Biochemist: A loop tryptophan, with aspartates close by, marks this site on endoribonuclease YbeY from Alphaproteobacteria. The target sequence is: MQAIPSSGEPNRQGDVSILLTDDATIARLNADHRGKSGPTNVLSFPAHESAQDWLGDIAIAHGVVMREADERSIAPRDHLIHLLIHGFLHLHGYDHIDDEDAERMEAIERRALARLDIADPYAVGGRMND

The binder is a nanobody, numbered sequentially rather than by an antibody scheme, and it starts as: QVQLQESGGGLVQAGGSLRLSCAASGSTFSIWYMGWYRQAPGKQRELVAVIRFIGPYYADSVKGRFTISRDNAKNTVYLQMDSLRPEDTAVYYCNAHVVLEQLQDYWGQGTQVTVSS

Computed backbone of the complex, before any changes:
């Protein structure tokens, strides 16, 4: 899969692989690599910085995306694009461990989505877990 | 907590082959990536090959010549290096890329590969 289109402030070139998968597979990855049970919407696996031409990998669960989009009354395509941007920022070393880092990351996501005419996913509150 | 033991380096003539091994031992961890990097004199360390859950990844400079594989029973990763060139001369390092709460990297001590003309 070609690299995710650049949006917002991080615009490093490099290969990114995206696994679009089901609840069972992402739950296994979540357990095996994060020590957490159950499915999640997106997992990001950053490469070592010495791997200059390769940024890492992203896994997204179709079933979780569809259920979350339904719960929020948003288009599944818009939710998927948001999760891809979120995962891409993680590959660039962004995180949301504290409120300040989360706000920085969310601001980049809002700007990127606005360029694609996608509504602010944080307008009603709520923070992504991953 | 994770120890990596490399072997298989040495001197070989151009066009020849070598096989590197990296055995991982220590505490149980969630290893995301395991693979090989190399550093030639005066150059930055660069990726060679890595085993991933979605399949292996190779640097463009080694595609078609190098093959990475894993023996899950032995927790060992291999790098088969064929059609070696003098520009492949470097110290080769095994790496295990692990995430618990934060990203952690474990490196072997390195093994010298020298390709003579």
């Amino acid at each position: 899969m070609q690299a995710i289109p650049s949006s917002g402030e991080p615009n490093r070139q490099g290969d990114v692989s995206i696994l679009l998968t089901d609840d069972a597979t992402i739950a296994r990855l979540n357990a095996d690599h994060r020590g957490k049970s159950g499915p999640t919407n997106v997992l990001s696996f950053p490469a070592h910085e010495s791997a200059q031409d390769w940024l890492g990998d992203i896994a997204i669960a179709h079933g979780v995306v569809m259920r979350e989009a339904d719960e929020r009354s948003i288009a599944p395509r818009d939710h998927l694009i948001h999760l891809l941007i979120h995962g891409f920022l993680h590959l660039h070393g962004y995180d949301h461990i504290d409120d300040e880092d989360a706000e920085r990351m969310e601001a980049i996501e809002r700007r990127a989505l606005a360029r694609l005419d996608i509504a602010d996913p944080y307008a009603v509150g709520g923070r992504m877990n991953d | 907590q994770v120890q990596l033991q490399e072997s298989g380096g040495g001197l070989v003539q151009a066009g020849g082959s070598l096989r590197l091994s990296c055995a991982a031992s220590g505490s149980t961890f969630s290893i995301w990536y395991m693979g090989w990097y190399r550093q030639a004199p005066g150059k930055q360390r660069e990726l060679v090959a890595v085993i991933r859950f979605i399949g292996p990844y190779y640097a463009d400079s080694v595609k078609g010549r190098f093959t990475i594989s894993r023996d899950n029973a032995k927790n060992t990763v291999y790098l088969q290096m064929d059609s070696l060139r003098p520009e492949d001369t470097a110290v080769y390092y095994c790496n295990a890329h692990v995430v618990l709460e934060q990203l952690q990297d474990y490196w072997g001590q390195g093994t010298q590969v020298t390709v003579s003309s």

Structural biologist: Every structure and binding outcome here is computed, not measured. At the start, that tryptophan, target W54, meets binder Y33, V50, R52 and Y57, while R52 forms a salt bridge with target D57. Binder W32, Y33 and F53 surround target F45.

Biochemist: What does H97M do in the binder's CDR3?

Structural biologist: It is predicted to boost binding and becomes the running best. Histidine hydrogen-bonds to the backbone of target P46 and rests against target H48. Methionine gives up that bond and lies along target A47 and H48, which suggests that a flexible, nonpolar side chain fits this loop better.

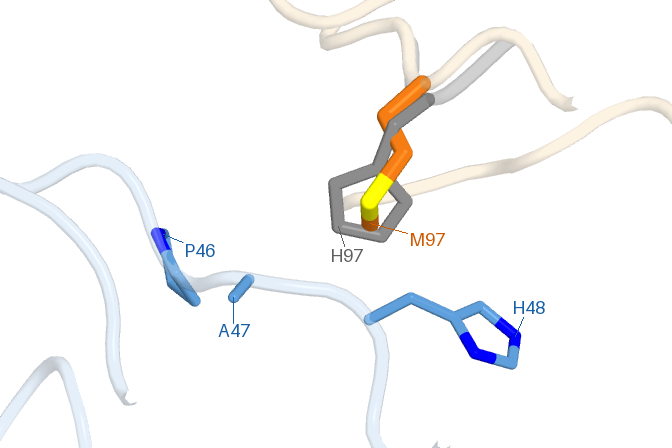
H97M beside target P46, A47 and H48, with the old side chain gray, the new one orange and target residues blue. In every panel, a dashed line is a polar contact in that particular model; the text counts only contacts that most of the models share.

Biochemist: And Y57R, in CDR2?

Structural biologist: That mutant scores above the running best and replaces it. Tyrosine's hydrogen bond to target D15 becomes a salt bridge, and arginine keeps the contact with target W54. A long, positive side chain probably suits a spot where a carboxylate sits beside an aromatic ring.

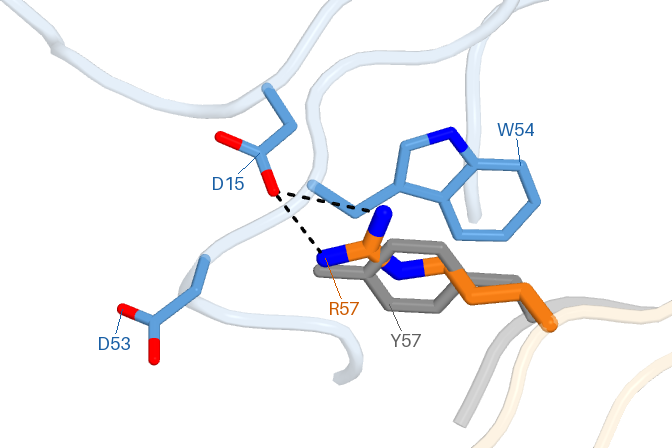
Y57R with target D15, D53 and W54.

Biochemist: What about S30N and W32Y in CDR1, with V98A and Q102R in CDR3?

Structural biologist: Together they are expected to enhance affinity, and all four carry forward. Like the tryptophan, binder Y32 contacts target H33, F45 and P46, but it adds a hydrogen bond to the P46 backbone. Where glutamine has no lasting contact, binder R102 forms a salt bridge with target D95 and leans on target I97. Position 30 still only grazes the target, and 98 makes no stable contact. The new bonds may explain the gain, but no mutation is isolated.

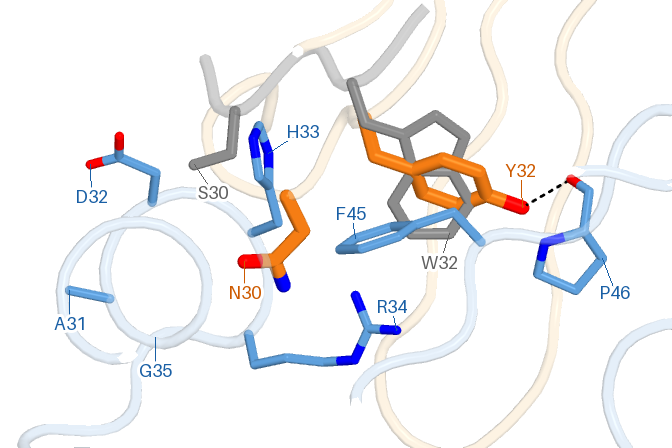
W32Y and S30N with target D32, H33, F45 and P46.

Biochemist: How does Y33L fare in CDR1?

Structural biologist: It scores about level, so the running best stands. Tyrosine hydrogen-bonds to the backbones of target F45 and D57 and to the D57 side chain, and contacts target F45, A47 and W54. Leucine keeps only the W54 contact. The contacts don't explain why that loss costs so little.

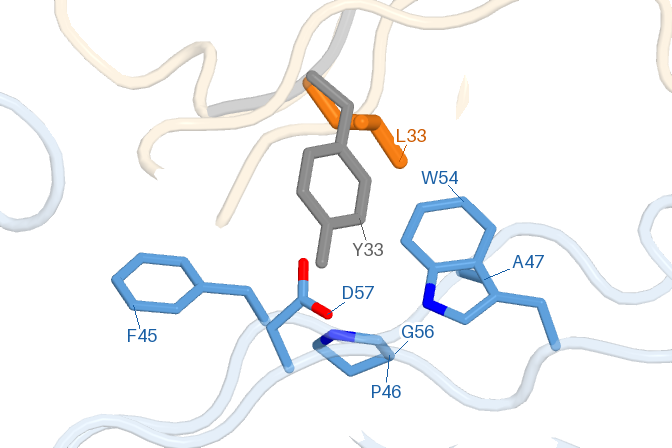
Y33L with target F45, A47, W54 and D57.

Biochemist: Suppose Y32M, F53Y, R57M and M97N come together?

Structural biologist: That mutant is predicted to bind far worse and is dropped. Binder M57 loses arginine's salt bridges, which in the running best reach target D15 and D53. Binder M32 lets go of target P46, and binder N97 leaves target H48. Binder Y53 gains a hydrogen bond to target R28, apparently too little to compensate. Lost charge pairing and poorer packing may both contribute.

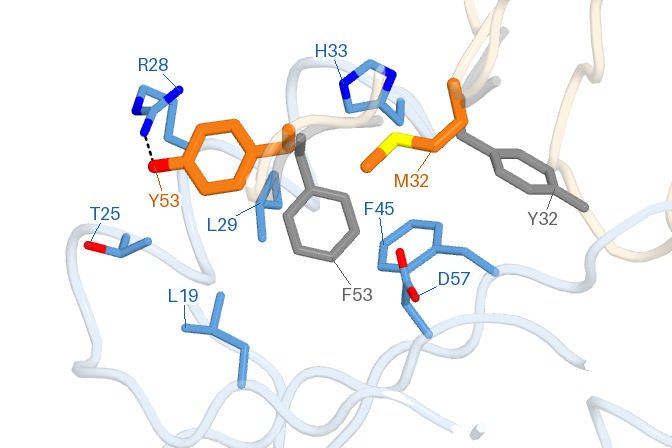
F53Y and Y32M with target L19, R28, L29, H33 and F45.

Biochemist: What happens with N30G?

Structural biologist: Predicted binding is essentially unchanged, and N30 stays. Asparagine brushes the target from D32 to G35, while glycine brushes just D32 and H33. This side chain seems to contribute little from the edge of the interface.

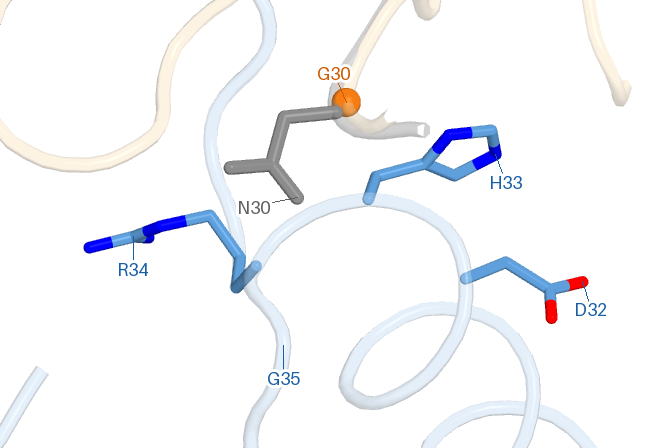
N30G with target D32, H33, R34 and G35.

Biochemist: And N30S, Y32W, R57Y and M97H, which restore the starting residues there?

Structural biologist: They are expected to reduce affinity sharply and are not kept. Binder Y57 offers hydrogen bonds to target D15 and the D53 backbone in place of salt bridges. Binder H97 trades contact with target H48 for its old bond to the target P46 backbone. Binder W32 bonds to the backbone of target H33 instead of P46, and binder S30 bonds to target D32 and H33. These hydrogen bonds apparently cannot replace the charge pairing and fit, though the blame can't be divided.

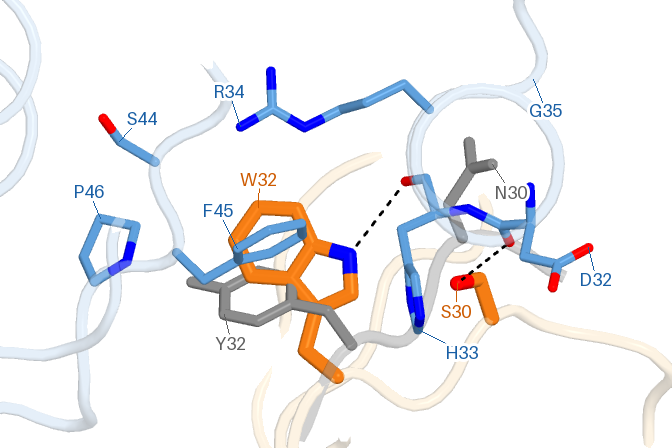
Y32W and N30S with target D32, H33, R34, F45 and P46.

Biochemist: What does V99L do in CDR3?

Structural biologist: It scores about the same as the running best, which keeps V99. Either side chain rests against target R34, so the extra carbon finds no new partner.

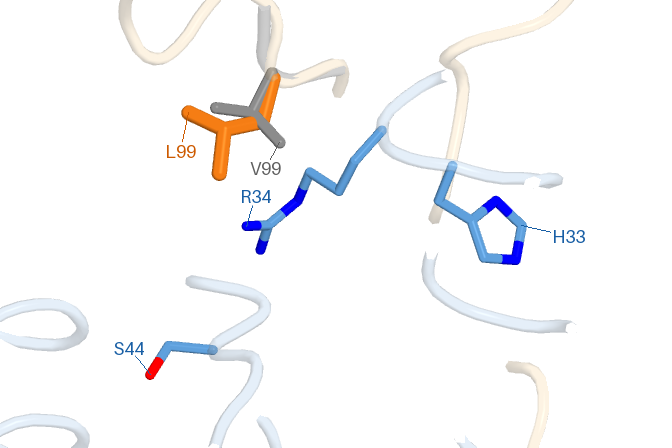
V99L with target H33, R34 and S44.

Biochemist: How about F53Y alone?

Structural biologist: Expected affinity holds steady, and F53 remains. Phenylalanine lies against target L19, L29, F45 and D57, whereas tyrosine meets target L19, T25 and L29. This largely hydrophobic patch seems to accept either ring. The earlier drop with F53Y therefore probably involves Y32M, R57M or M97N.

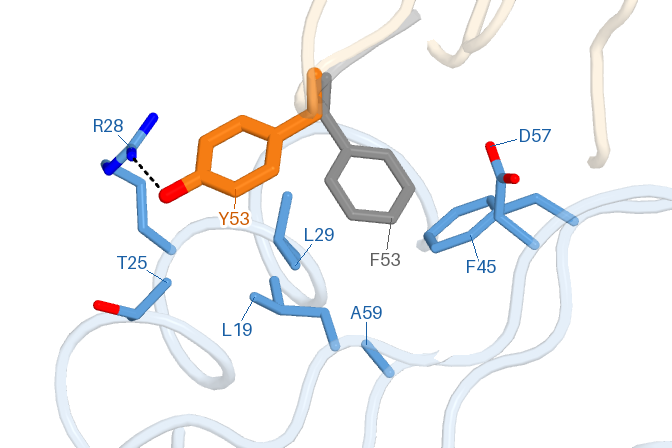
F53Y with target L19, T25, L29, F45 and D57.

Biochemist: What of N30G, Y33L, F53P and I54F?

Structural biologist: That set is predicted to diminish binding, so it is left behind. Binder G30 stays peripheral, and L33 lacks tyrosine's hydrogen bonds. Binder P53 meets target L29, H33 and F45, while binder F54 spreads from target D57 onto neighbors including S17, L19 and A59. Elsewhere, binder R102 loses target D95 and I97. Proline's rigidity or the bulkier ring may shift how the nanobody sits.

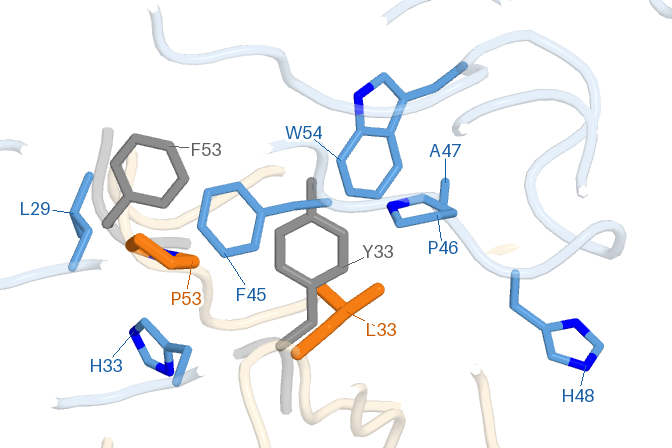
Y33L and F53P with target L29, H33, F45, A47 and W54.

Biochemist: And Y33F?

Structural biologist: It is predicted to bind about as well, leaving Y33 in place. The hydrogen bonds go with the hydroxyl, but the ring nestles among target F45, P46, A47, W54 and D57. As with leucine, those bonds appear dispensable.

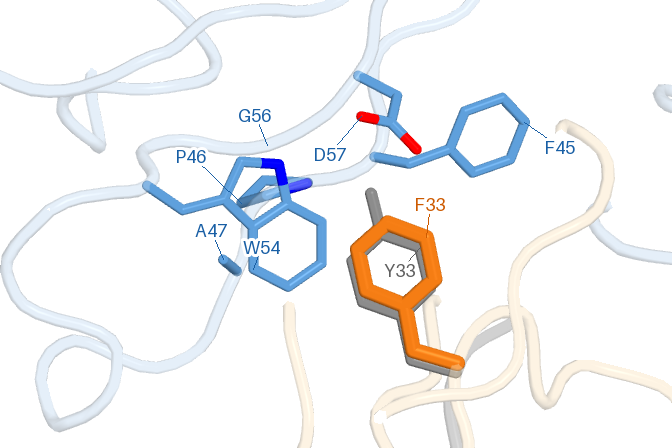
Y33F with target F45, P46, A47, W54 and D57.

Biochemist: What comes of I54V in CDR2?

Structural biologist: Predicted binding hardly moves, and the running best keeps I54. Isoleucine sits against target D57, while the shorter valine only skims target S17, L19 and D57. That close contact seems to be worth little.

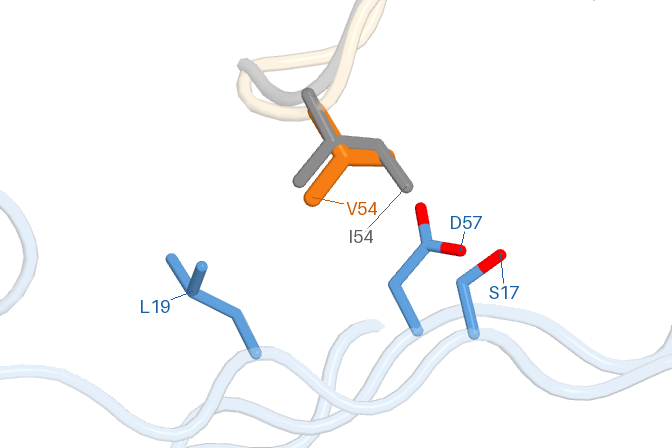
I54V with target S17, L19 and D57.

Biochemist: How do N30L, Y32L, V50S and D105E fare?

Structural biologist: The mutant scores far below the running best and is discarded. It cannot be placed reliably on the target, so its contacts are unknown. Besides peripheral N30, it replaces binder Y32 at target H33, F45 and P46, binder V50 at target W54, and binder D105, which hydrogen-bonds to target H48. Losing the ring, putting a polar group by the tryptophan or lengthening the acid could each hurt.

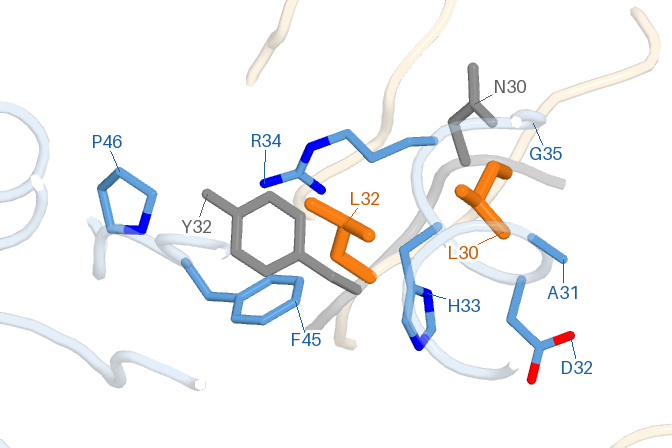
Y32L and N30L, overlaid on the running best's bound position, with target D32, H33, F45 and P46.

Biochemist: What about N30G, Y33L, F53V and L103V?

Structural biologist: Expected affinity is about the same, and none is adopted. Binder G30 remains marginal, L33 keeps only target W54, and binder V103 touches target P46 as leucine does. Binder V53 meets target L29, H33 and F45, so a ring seems optional there. N30G and Y33L also occur in the lower-scoring proline mutant, which points to F53P, I54F or both as that mutant's problem.

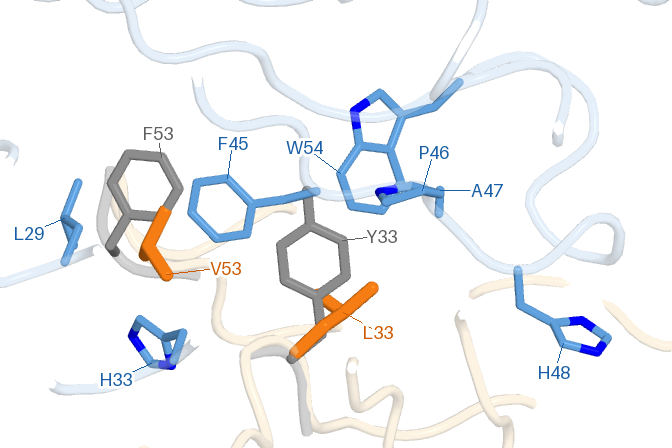
Y33L and F53V with target L29, H33, F45 and W54.

Biochemist: And Y33F, V50E, R52G and R102E?

Structural biologist: They are predicted to diminish binding greatly, and the running best stands. No trustworthy bound arrangement emerges, so I can reason only from the old contacts. R52G removes the side chain that pairs with target D57 and touches target W54. V50E puts a charge beside that tryptophan, and R102E reverses the charge facing target D95. Since Y33F alone is neutral, a more negative binder facing an acidic site is a plausible cause.

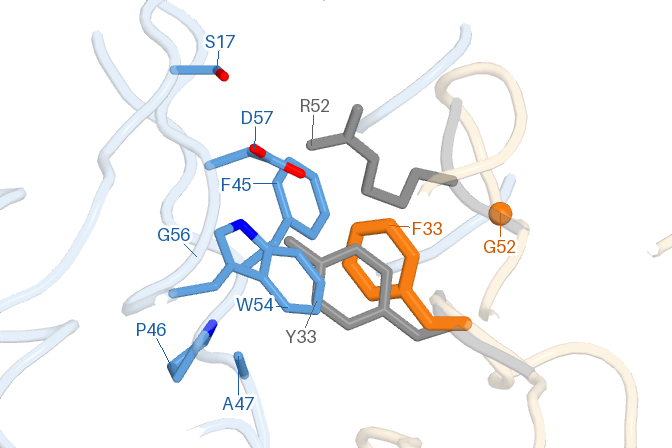
Y33F and R52G, overlaid on the running best's bound position, with target S17, F45, W54 and D57.

Biochemist: Which design is best overall?

Structural biologist: The one carrying S30N, W32Y, Y57R, H97M, V98A and Q102R. It is predicted to bind far better than the start, with a confidently modelled interface. Its sequence is: QVQLQESGGGLVQAGGSLRLSCAASGSTFNIYYMGWYRQAPGKQRELVAVIRFIGPRYADSVKGRFTISRDNAKNTVYLQMDSLRPEDTAVYYCNAMAVLERLQDYWGQGTQVTVSS

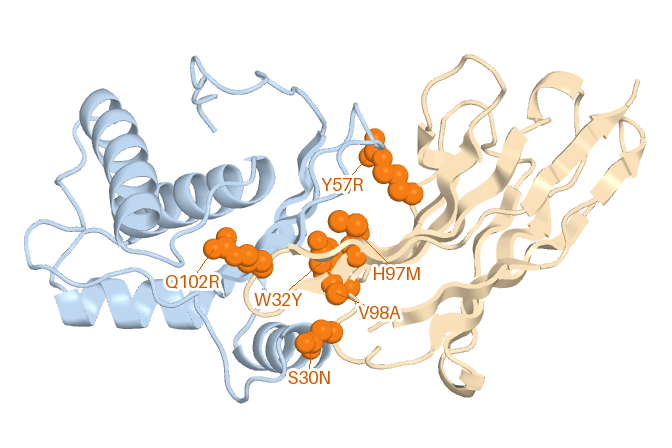
The whole final complex, with the target pale blue, the binder pale orange and side chains that differ from the start as orange spheres.

Biochemist: So what does this target want from a binder?

Structural biologist: The predictions favor arginines facing its aspartates, with nonpolar contact around its rings. The clearest evidence, from single mutations, supports binder R57 by target D15, D53 and W54, and binder M97 against target H48. Grouped mutations suggest keeping binder R52 at target D57, R102 at target D95, aromatic Y32 at target F45 and P46, hydrophobic V50 at target W54, and D105 at target H48.

Other binder positions look more forgiving: 33 accepts tyrosine, phenylalanine or leucine, 53 accepts phenylalanine, tyrosine or valine, and modest changes at 30, 54, 99 and 103 matter little. The predictions disfavor combinations that strip the arginines, put polar or acidic residues at 50, remove the ring at 32, or pair proline at 53 with a bulky 54. They give no reason to add hydrogen bonds at the expense of charge pairing and fit.